Interviewer: The target is a polymerase nucleotidyl transferase domain-containing protein from Nitrospirota.

Target sequence: MATVKQADLAALEIGKKFAERIHALFPDAKVLLYGSAARGEMEEFSDIDIYVEVPDAYDIETIRTQINDIAWGVGFDNDRVIQAVVYRKSDVWDTPRRSSPFIRAVHNEGVVL

Starting minibinder: SKLALVRELVSNITKAAKKVSAKIPKVLSELENSVENAEDGSAEAIAKKAEKAQKRIETLLKLLGIPVPEKFSEFYYKLSQ

All structures and effects discussed here are computed predictions, plausible but unconfirmed by measurement.

What does T59V in the binder do?

Designer: It is expected to help, and this mutant becomes the reference. The starting binder has no reliable placement, whereas V59, on helix 2, rests against the target's F45, D79 and R80. Replacing a hydroxyl with a methyl probably suits the aromatic ring and the carbon portions of those charged side chains.

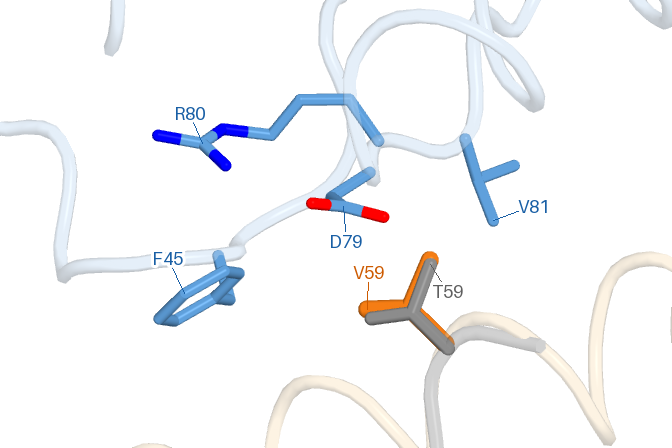
T59V beside target F45, D79, R80 and V81, with the old side chain gray, the new one orange and target residues blue. These views use one predicted model apiece and draw its polar contacts as dashes; the text goes by what most predictions agree on, which may be fewer bonds.

Interviewer: With V59 in place, what about L3E?

Designer: Predicted binding falls sharply. L3, on helix 1, makes no lasting target contact, yet the mutant loses its defined pose. Contacts don't explain this, though glutamate might disturb the binder's own packing.

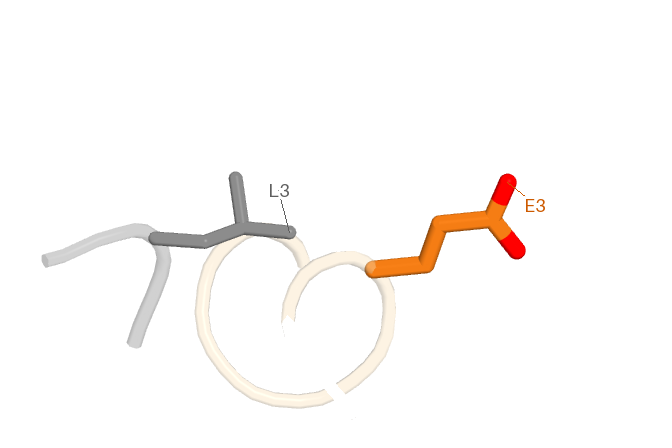
L3E, with no target residue near enough to show.

Interviewer: And R56E?

Designer: That is expected to hurt badly. R56, on helix 2, lies against target F45 and forms a salt bridge with D79. With glutamate, no convincing complex emerges, plausibly because attraction to D79 turns into repulsion.

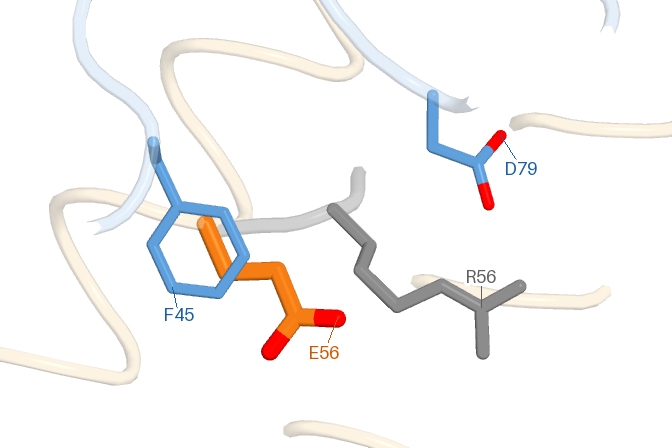
R56E with target F45 and D79.

Interviewer: What happens next door with K55E?

Designer: It is predicted to diminish binding greatly. K55 leans on target F45, while the mutant cannot be placed reliably. Lysine's long carbon chain may cover the ring better, and a negative charge probably sits poorly near the target's acidic loops.

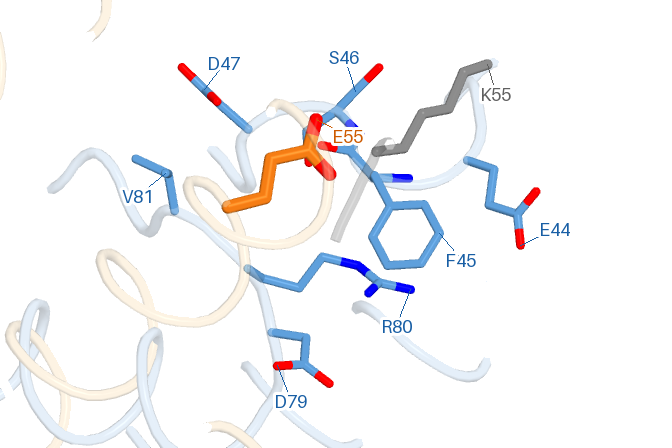
K55E with nearby target residues, including E44, F45, D47 and D79.

Interviewer: How does V20F/L60N fare?

Designer: The pair is expected to hurt severely. In the reference, V20 on helix 1 grazes target F76 and L60 on helix 2 sits against it; the mutant's pose is uncertain. Crowding from phenylalanine or a polar asparagine beside the ring could be responsible, but the two cannot be separated.

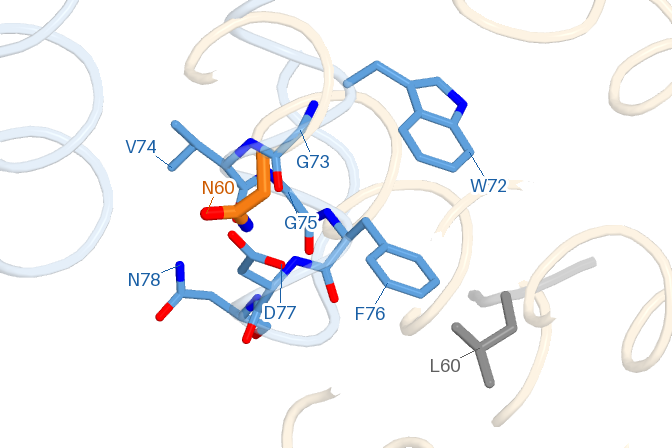
L60N beside the target stretch from W72 to N78.

Interviewer: What about P67Y?

Designer: It is predicted to boost binding greatly, and joins V59 in the reference. Proline only brushes target W72, whereas tyrosine packs against it. Elsewhere, binder V20 gains contact with target W72, binder E70 meets target N68, and binder K71 forms a salt bridge with target D69. The larger side chain probably covers tryptophan better, and removing proline may also regularize helix 2.

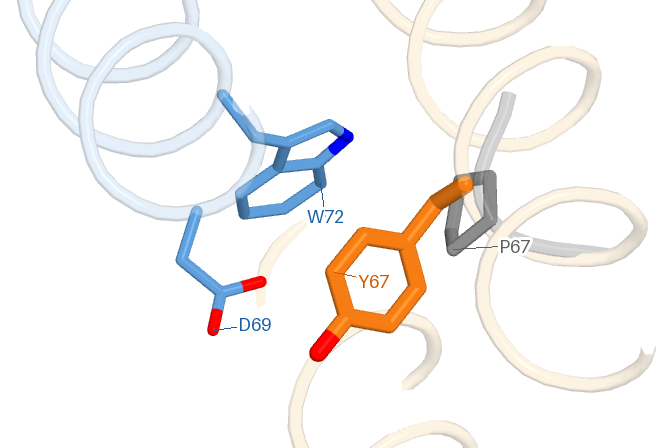
P67Y with target D69 and W72.

Interviewer: From there, what does K19L/E70I do?

Designer: Predicted binding is about the same, so the reference stays. Leucine at 19 touches target F76 as lysine does, and isoleucine at 70 takes over glutamate's contact with target N68. The original side chains may already supply enough nonpolar surface.

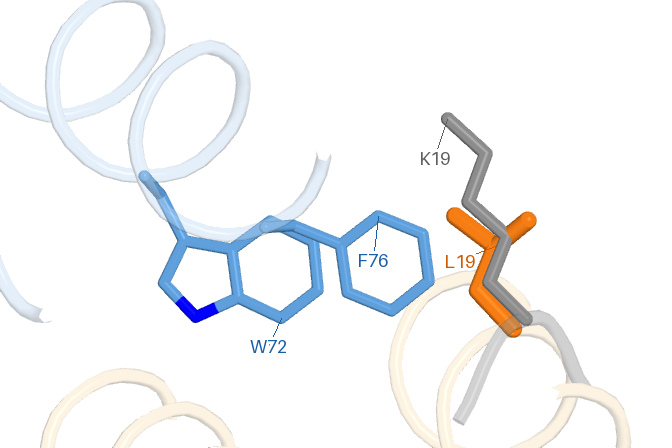
K19L with target W72 and F76.

Interviewer: And Y67M?

Designer: No real change is expected, and Y67 stays. Methionine also lies against target W72, suggesting that this position needs a sizeable packing surface but not necessarily an aromatic ring.

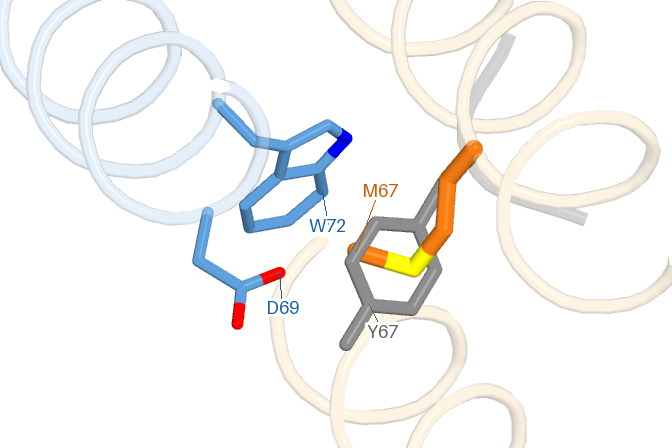
Y67M with target D69 and W72.

Interviewer: What comes of K23E?

Designer: It is predicted to diminish binding. K23, on helix 1, touches target F76, hydrogen bonds to its backbone and forms a salt bridge with D79. Glutamate keeps only the packing. Binder V20 also loses target W72 and F76, and binder L63 loses its backbone hydrogen bond to W72. New contacts from binder L63 to target G75 and binder E74 to target T65 apparently don't compensate.

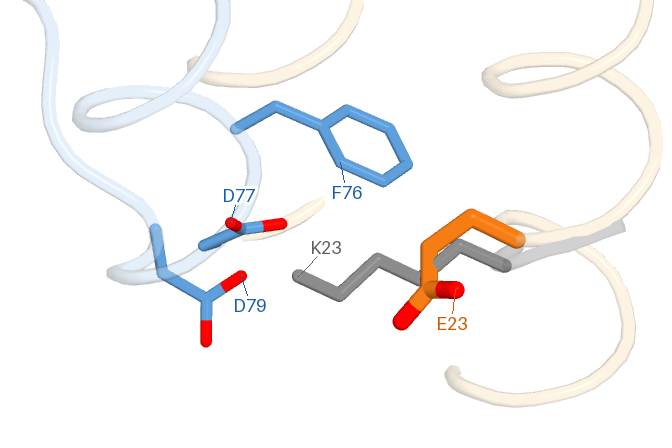
K23E with target F76, D77 and D79.

Interviewer: How about L60F alone?

Designer: That is expected to hurt. Leucine rests on target F76, but phenylalanine meets D79 instead. Binder V59 loses target F45 and D79, and binder V20 loses target W72. The ring may be too bulky, displacing its neighbors.

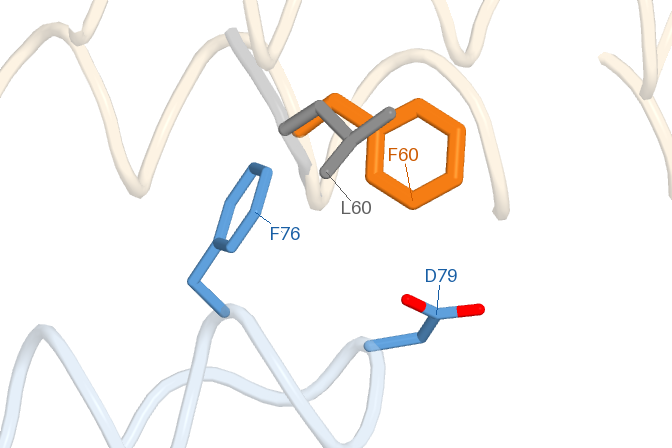
L60F with target F76 and D79.

Interviewer: And K18E?

Designer: The prediction is essentially neutral, so K18 stays. Neither side chain at this helix 1 position makes sustained contact with the target, which may be why reversing the charge is tolerated.

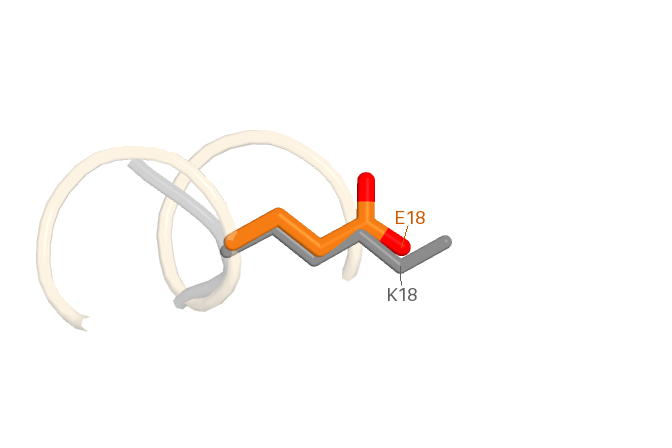
K18E, with no target residue within drawing distance.

Interviewer: What does Y67H/E74R do?

Designer: It leaves predicted binding about level and is not kept. Histidine preserves the contact with target W72. Arginine at 74 touches target T65 as glutamate does, while removing a negative charge near target D69. That repulsion may be minor, or the substitutions may offset each other.

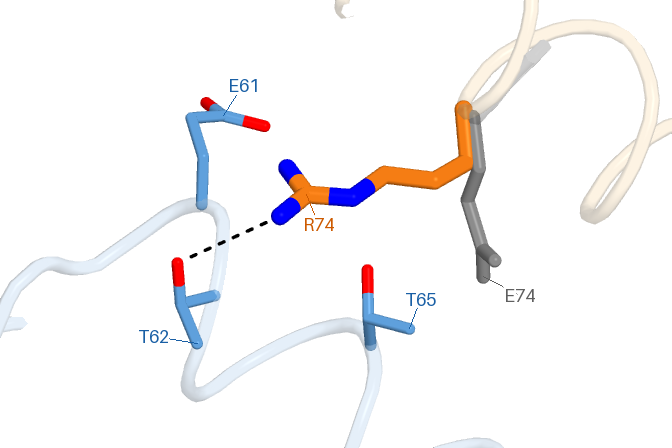
E74R with target E61, T62 and T65.

Interviewer: What about L60I/K62Y?

Designer: Together they are predicted to diminish binding. Isoleucine still touches target F76, and tyrosine keeps lysine's contact with target V81, but the salt bridge to D47 disappears. Binder V20 also loses target W72, and binder V59 loses target F45. The missing charge is a plausible cause, although isoleucine's different branching could contribute.

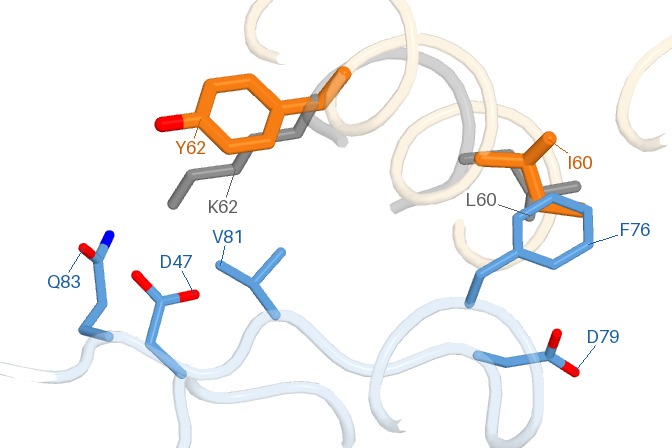
L60I/K62Y with target D47, F76, D79, V81 and Q83.

Interviewer: And L60V/E70M?

Designer: Little difference is expected, so the reference holds. The shorter valine only skims target F76 and D79, while methionine maintains the contact with target N68. Binder V20 loses target W72 and F76. Looser packing here seems tolerable, unless methionine is making up for it.

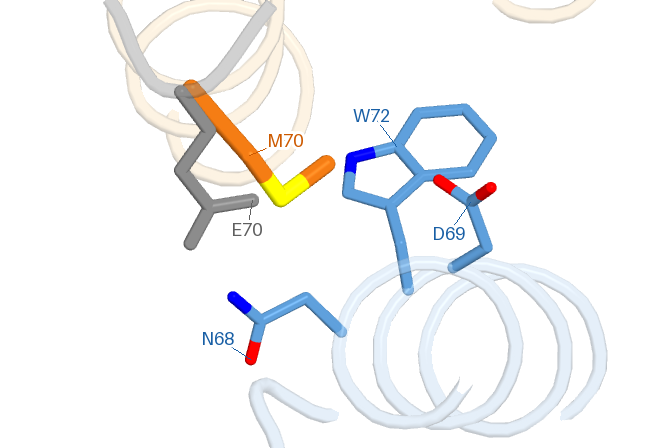
E70M with target N68, D69 and W72.

Interviewer: How does E70N/Y76E fare?

Designer: This pair is expected to help, and becomes the reference. Asparagine touches target N68 more lightly than glutamate does, and binder position 76, on helix 2, has no persistent target contact before or after. Binder V20 loses target W72. These contacts don't explain the gain, and neither substitution can be credited alone.

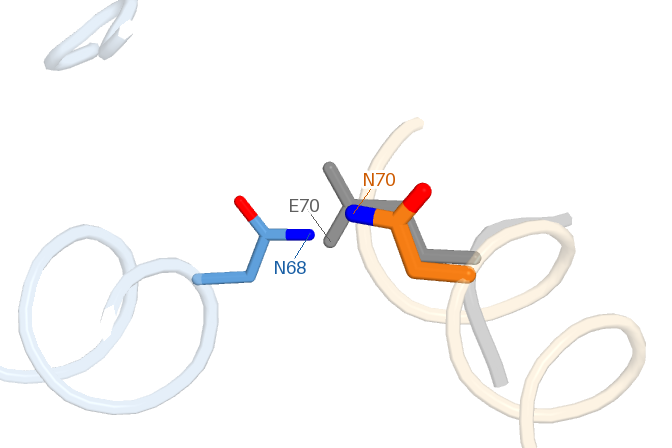
E70N with target N68.

Interviewer: On that background, what about G41P/E76K?

Designer: Predicted binding is practically unchanged, so neither is kept. Binder positions 41, in the loop, and 76 have no regular contact with the target in either version. This suggests that a negative charge at 76 is not essential, though proline could mask an effect.

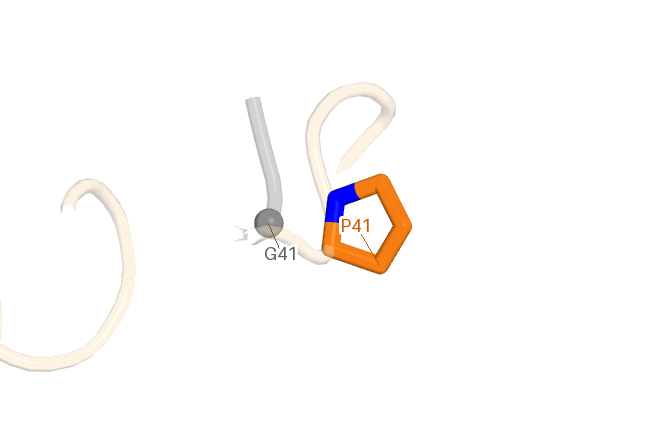
G41P, with no target residue close enough to appear.

Interviewer: Which design is best overall?

Designer: The one carrying T59V/P67Y/E70N/Y76E. It is predicted to bind far better than the start, with a confidently modelled interface.

Its sequence is: SKLALVRELVSNITKAAKKVSAKIPKVLSELENSVENAEDGSAEAIAKKAEKAQKRIEVLLKLLGIYVPNKFSEFEYKLSQ

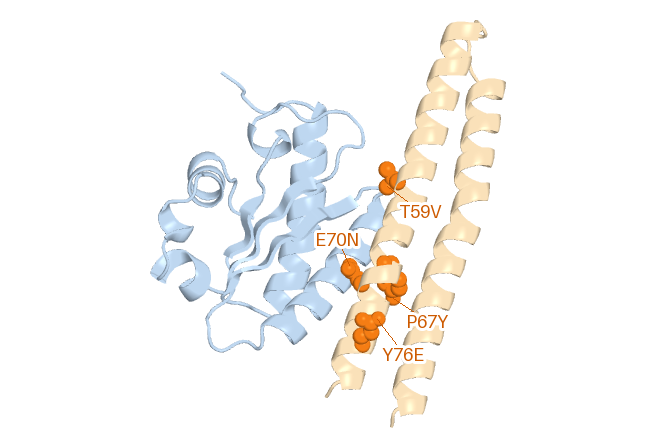
The final complex, with the target pale blue, the binder pale orange and side chains that differ from the start as orange spheres.

Interviewer: So what does this target want from a binder?

Designer: The predictions favor nonpolar packing on the target's F45, W72 and F76, with positive charges facing the surrounding acids. Target F45 takes valine at binder position 59, together with the long side chains of K55 and R56. Target W72 takes a sizeable residue at 67, such as tyrosine or methionine, alongside binder A16 and L63; the latter also makes a backbone hydrogen bond with it. Target F76 is covered by binder K19, V20, K23, L63 and a modest aliphatic residue at 60.

For charge, the predictions favor keeping binder K23 and R56 opposite target D79, and probably binder K62 opposite target D47. Binder K52 and K71 pair with target E44 and D69, respectively, although no mutant tests them.

They argue against glutamate at binder positions 23, 55 and 56, phenylalanine at 60 and proline at 67. Away from the interface, position 18 tolerates glutamate but position 3 does not, so a residue without target contacts is not automatically free to change.